The target is a DUF2218 domain-containing protein from unclassified Roseateles.

Target sequence: MLKSQASVATPMAEQFLFKLAKHFAKKIPVQQESHQAQLRFEFGDCRMSIAGEGESLALVFDCETPDAATQQRLHWVLDAHLELLTRREPLRPVWRALES

Starting minibinder: SSERELARRIRDIALALFRRVLRLLSEVEEESEGASPEIRRAAERALEHLEEIGDDLIWIVPYLESKQ

Structure prediction before any mutation:
């Protein structure tokens, strides 16, 4: 399994987590808890969570996928949904691979 | 195979459409600023439809990429 992460600094992190989780729940299984949500894609998993506080508040995406092609697919889906849903505050996640 | 090539071409069209949807969303939002409540309600309906189209296009792209 390949792991990757992106962190997006925004004062709107909680609102975006809620909006994204609600949007994805129309298409995939979502388990939402206080300040985190698990997105169950057919091709991988993504956990959204809130990190930091005040001016360091961030929305964090932790992804797990079986291979690099699927990882690129999941990153693209998440990037595209951010573009679609957070247009007033353009958020560009920078993905990094994590050791697994 | 020619089927994989067709999937790639349709994927490219869907991606181009998605980018156009993003541009149209921005244009409707910009053009509706300061509009009357009646015109803003119509703009909101257009935005809802454009977002739904954009979402469908997002899922079409990786689906077509997965066809082998």
């Amino acid at each position: 399994m390949l792991k990757s992460q992106a962190s997006v600094a925004t004062p709107m992190a909680e609102q975006f987590l809620f909006k994204l989780a609600k949007h994805f729940a129309k298409k995939i299984p979502v388990q939402q808890e206080s300040h985190q949500a698990q997105l169950r894609f057919e091709f991988g998993d993504c956990r959204m969570s809130i990190a930091g506080e005040g001016e360091s508040l961030a929305l964090v995406f932790d992804c797990e996928t079986p291979d690099a092609a699927t990882q690129q697919r999941l990153h693209w889906v998440l990037d595209a949904h951010l573009e679609l849903l957070t247009r007033r505050e353009p958020l560009r996640p920078v993905w990094r691979a994590l050791e697994s | 195979s020619s089927e994989r090539e067709l999937a790639r071409r349709i994927r490219d069209i869907a991606l181009a459409l998605f980018r156009r949807v993003l541009r149209l969303l921005s244009e409707v939002e910009e053009e509706s600023e300061g509009a009357s409540p009646e015109i803003r309600r119509a703009a909101e309906r257009a935005l809802e439809h454009l977002e739904e189209i954009g979402d469908d296009l997002i899922w079409i792209v990786p689906y077509l990429e997965s066809k082998q």

All structures and effects on binding described here are a prediction model's presumably sensible guesses, and none was measured.

The first step changed the binder by E51S and I58V, and predicted binding was greatly reduced. Both positions lay on its second helix. Serine could not replace E51's salt bridge to target R87, while the shorter valine kept target A80 and H81 but lost W76 and V77. Binder D55 also lost polar links to target K27 and H81. The starting design was kept.

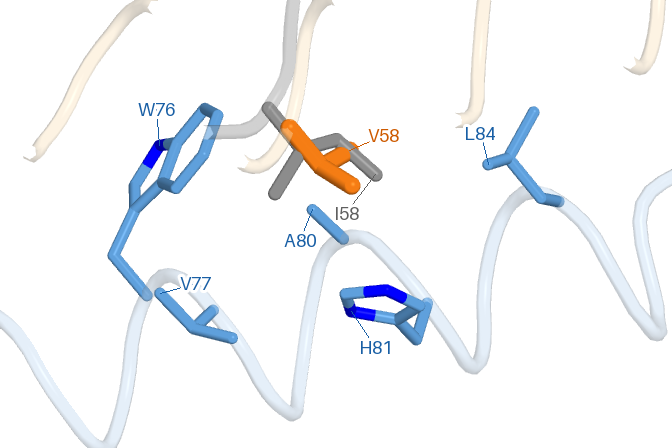
I58V beside target W76, V77, A80 and H81, with the old side chain gray, the new one orange and target residues blue. Dashes in these pictures mark polar contacts in a single prediction; the text counts only contacts that most of the models share.

With L25V, E51R and I58L, computed binding went down sharply. The variant had no reliable placement, so its contacts could not be read. Binder L25, on the first helix, and E51 had both met target R87, which an arginine at 51 would plausibly repel.

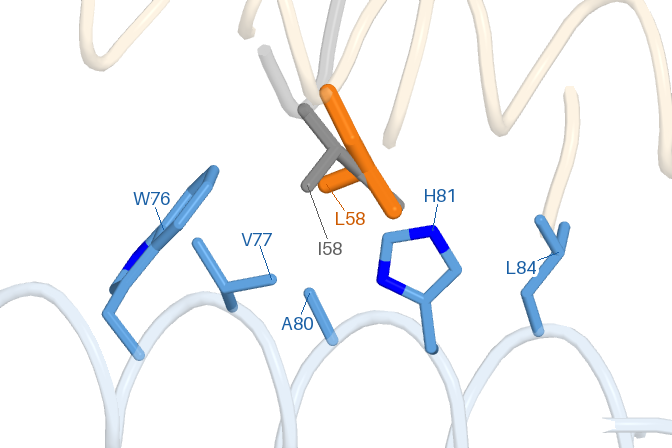
I58L among target W76, V77, A80, H81 and L84.

Pairing E51G with V61P gave weaker predicted binding. Glycine gave up the salt bridge to target R87, and proline only grazed target W76, where valine had rested. Both residues tend to destabilize helices, which may have added to the cost.

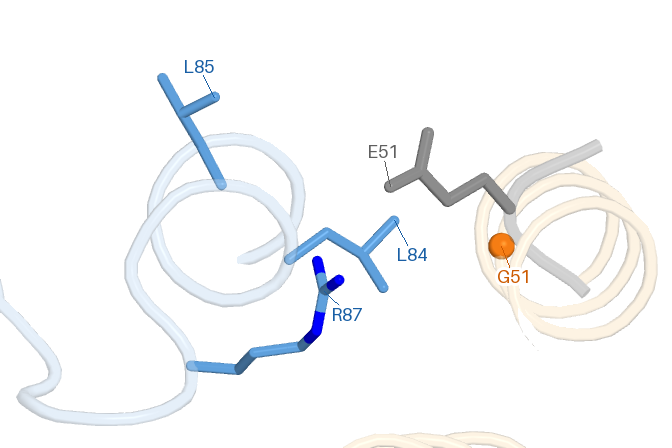
E51G near target L84, L85 and R87.

D55K and I58F together were predicted to be severely damaging, and no dependable complex emerged. Binder D55 had formed hydrogen bonds with target H23 and H81 and a salt bridge with K27. Lysine may have been repelled there, and phenylalanine may have crowded I58's site.

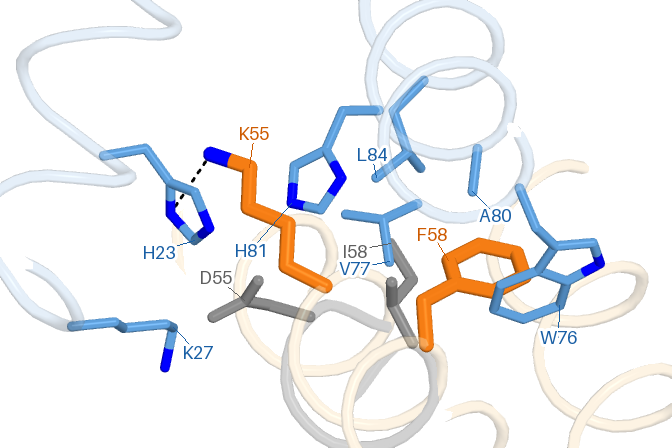
D55K and I58F with target H23, K27, W76 and H81.

A variant carrying F18W, E29T and D55A was predicted to bind far more weakly. Its position on the target was uncertain. The changes enlarged the ring facing target A80 and removed the acids paired with target R87 and K27, any of which could have mattered.

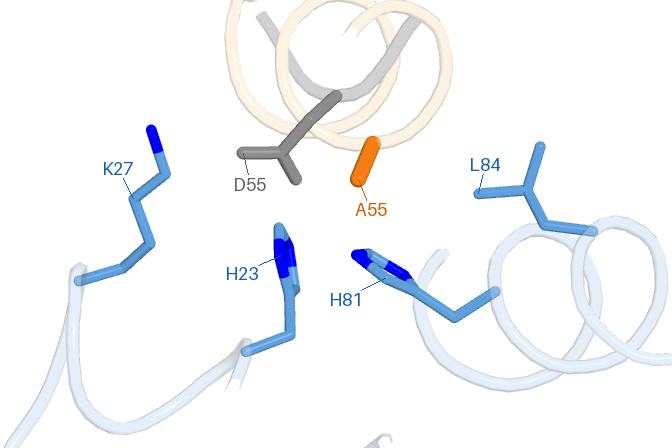
D55A beside target H23, K27, H81 and L84.

The next step introduced L47I and E52D, and predicted binding improved. Neither position had touched the target steadily before. Now D52 formed a salt bridge with target K26, and I47 brushed target R87. Binder E51 also gained a salt bridge to target K19 and contact with L85 and R87, suggesting a better fit along this stretch of helix. Both changes were carried forward.

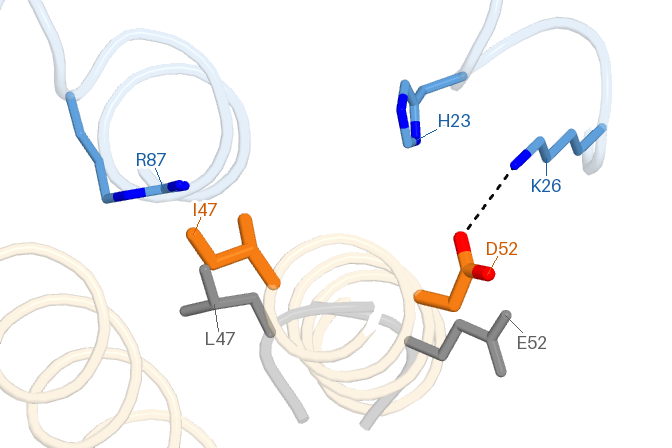
L47I and E52D with target H23, K26 and R87.

On this new background, L15A and E51D made predicted binding much weaker. Alanine no longer reached target W76. Aspartate, one carbon shorter than glutamate, held the salt bridge to target R87 but lost K19 and L85, and binder D52 parted from target K26. Lost reach at either changed position could explain the result.

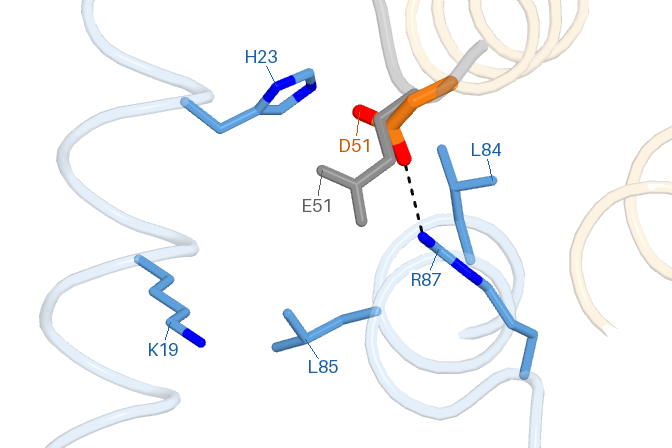
E51D near target K19, L85 and R87.

Computed binding fell steeply with L15F, F18K and I58V. No trustworthy arrangement was found for this variant. The original residues had together covered a largely nonpolar target surface including W76, A80 and L84, where a charged lysine and a smaller valine would probably fit poorly.

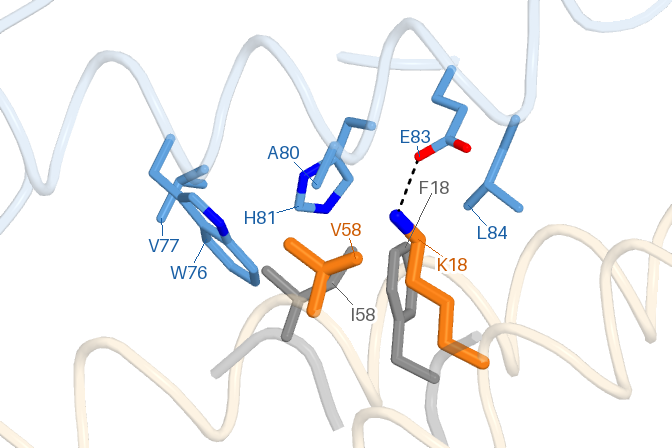
F18K and I58V facing target W76, A80, H81 and L84.

Combining L15H, E29D and D56G greatly reduced predicted binding. Histidine still touched target W76, and D29 formed salt bridges with target R87 and R88, but glycine lost the one to target K27. Binder W59 also slipped from target I28. A more polar residue at 15, or a helix loosened by glycine, may have been responsible.

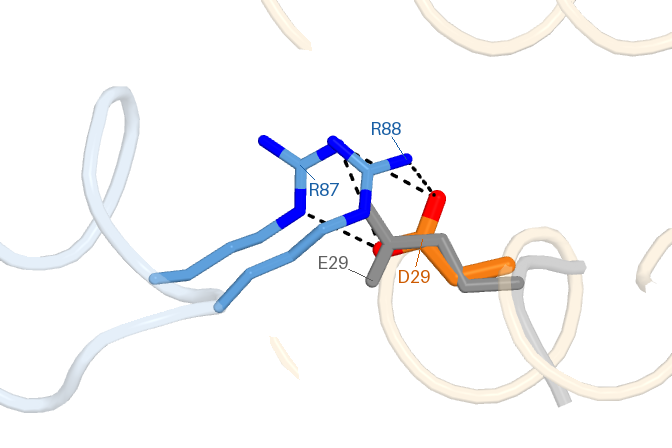
E29D beside target R87 and R88.

L25W with W59I was predicted to be highly damaging, and the binder could not be placed with confidence. Binder W59 had filled a target pocket lined by F24, K27, I28, F41, V77 and H81. Isoleucine probably filled it less well, although the added bulk near target R87 could also have hurt.

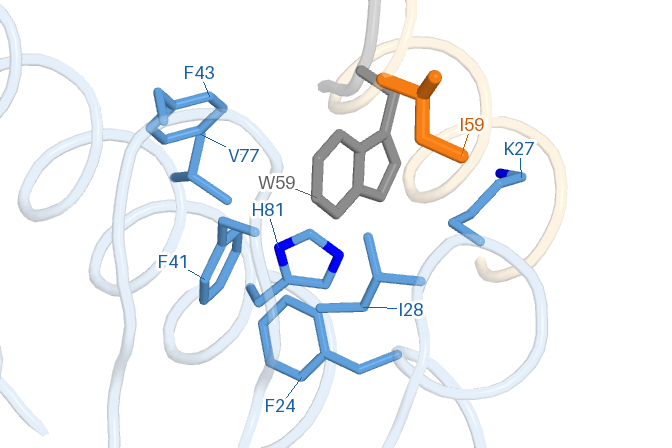
W59I, laid onto the earlier design's pose, among target F24, K27, I28, F41, V77 and H81.

D55S with W59F gave stronger predicted binding. Phenylalanine retained tryptophan's pocket contacts except target V77, so a smaller aromatic ring apparently sufficed. Serine kept the hydrogen bond to target H81 without the salt bridge to K27. The contacts alone did not explain the gain. This became the best design so far.

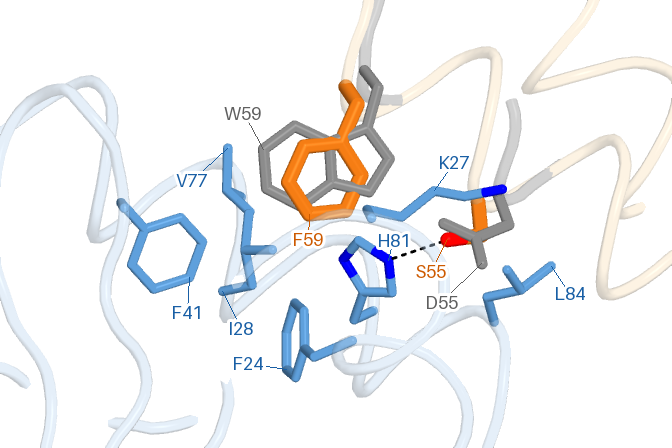
D55S and W59F with target F24, K27, I28, F41 and H81.

When A16G, S32A and P62A were added, computed binding went up. Binder positions 16 and 32 had no steady target contact before or after. Alanine at 62 kept target R73 but lost F43 and V77, and binder E65 lost its salt bridge to R73. Meanwhile, binder S55 gained a hydrogen bond to target H23 and contact with K27. Removing proline may have let the second helix settle better, though that change was not tested alone. All three were kept.

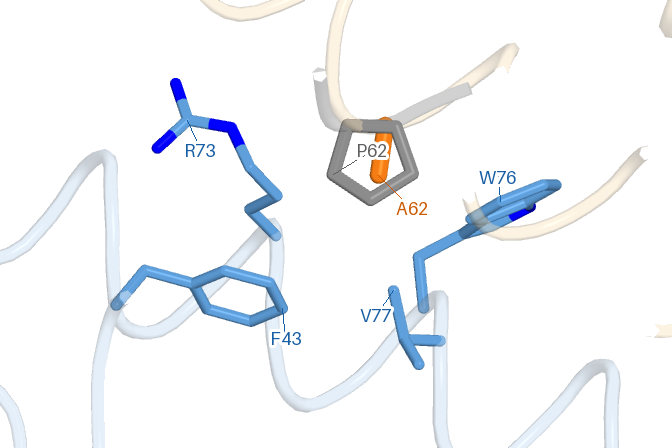
P62A near target F43, R73, W76 and V77.

Against the best design so far, the variant with F59H and V61D was predicted to bind much more weakly. Histidine touched only target K27, leaving the pocket's hydrophobic lining. Aspartate stayed against target W76, but a charge presumably suited that ring less than valine had.

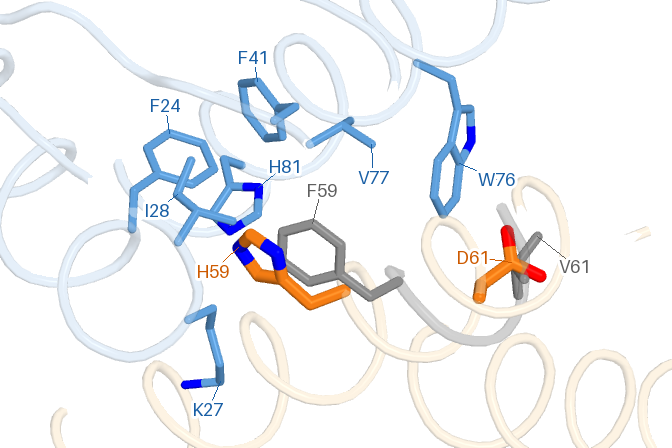
F59H and V61D with target F24, K27, I28, F41 and W76.

At the same positions, F59K and V61I reduced predicted binding. Lysine made no lasting contact with the target, whereas isoleucine preserved the contact with target W76. The vacated pocket was therefore the likelier cause.

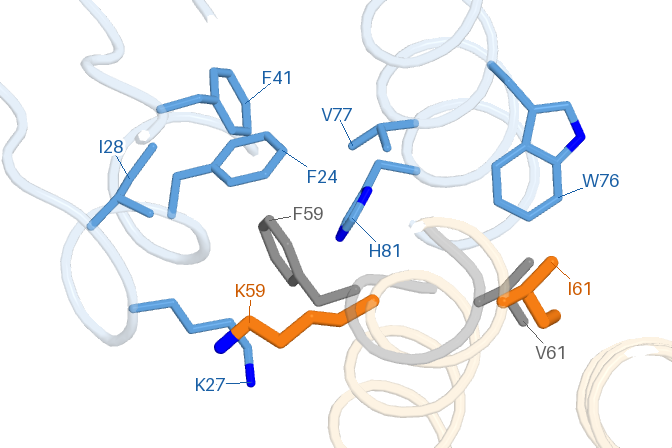
F59K and V61I beside target F24, I28, F41, W76 and H81.

Predicted binding was far weaker after F18L, I58A and V61W. Leucine kept target L84 but lost A80. Alanine lost target W76 and V77 and only skimmed A80 and H81. Tryptophan at 61 still met target W76, but apparently could not make up for the thinner hydrophobic core.

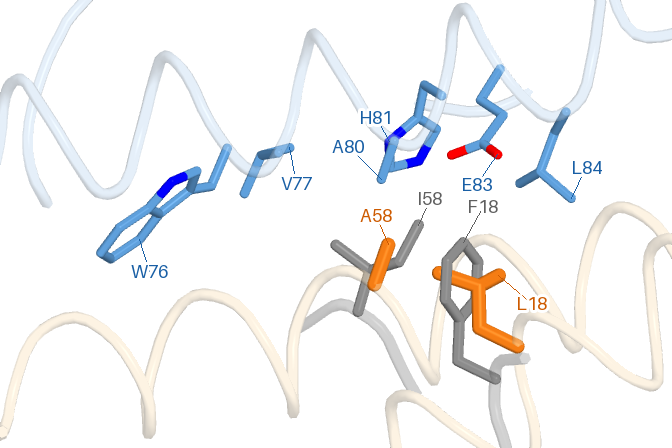
F18L and I58A opposite target W76, V77, A80, H81 and L84.

E51F and D56M left predicted binding essentially unchanged. Phenylalanine exchanged salt bridges to target K19 and R87 for contact with H23 and L84, while retaining L85. Methionine scarcely reached target K27. The new packing may have offset the lost charge pairs, and neither change was kept.

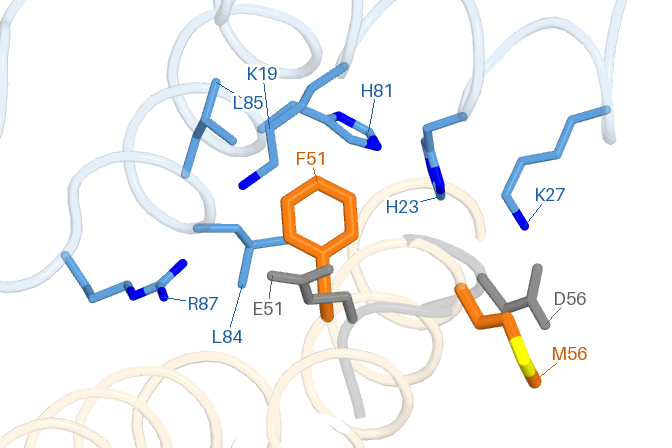
E51F and D56M with target K19, H23, K27, L84, L85 and R87.

E29D and D56A were predicted to be tolerated, with binding about the same, and were not adopted. The shorter acid still paired with target R87, while alanine gave up the salt bridge to target K27. That bridge thus seemed dispensable, pointing to L15H or glycine's flexibility as the earlier problem with L15H, E29D and D56G.

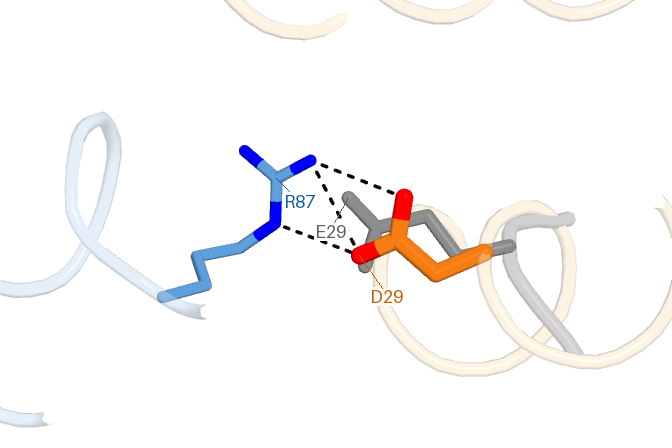
E29D next to target R87.

The best design overall carried A16G, S32A, L47I, E52D, D55S, W59F and P62A. It was predicted to bind much more tightly than the start, with a confidently modelled interface.

Final sequence: SSERELARRIRDIALGLFRRVLRLLSEVEEEAEGASPEIRRAAERAIEHLEDIGSDLIFIVAYLESKQ

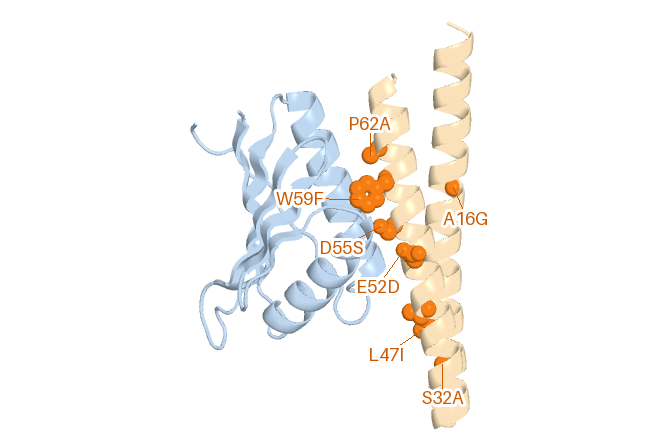
The final complex, with the target pale blue, the binder pale orange and side chains that differ from the start as orange spheres.

The predictions favored a hydrophobic core with a polar rim. In the core, binder L15, F18, L22, I58 and V61 covered the target helix running through W76, A80 and L84, and an aromatic residue at 59 filled the pocket by target F24, I28 and F41. Beside it, a small hydrogen-bonding residue at binder position 55 suited target H23 and H81. At the rim, binder acids at 29, 51 and 52 met target R87, K19 and K26 or K27, although 51 also accepted phenylalanine and 56 did not need its charge.

The predictions disfavored shrinking 15 or 58, placing polar or charged residues in the core, putting positive charges at 51 or 55, and introducing glycine or proline into the second helix. Because every step combined changes, each of these preferences remained an inference.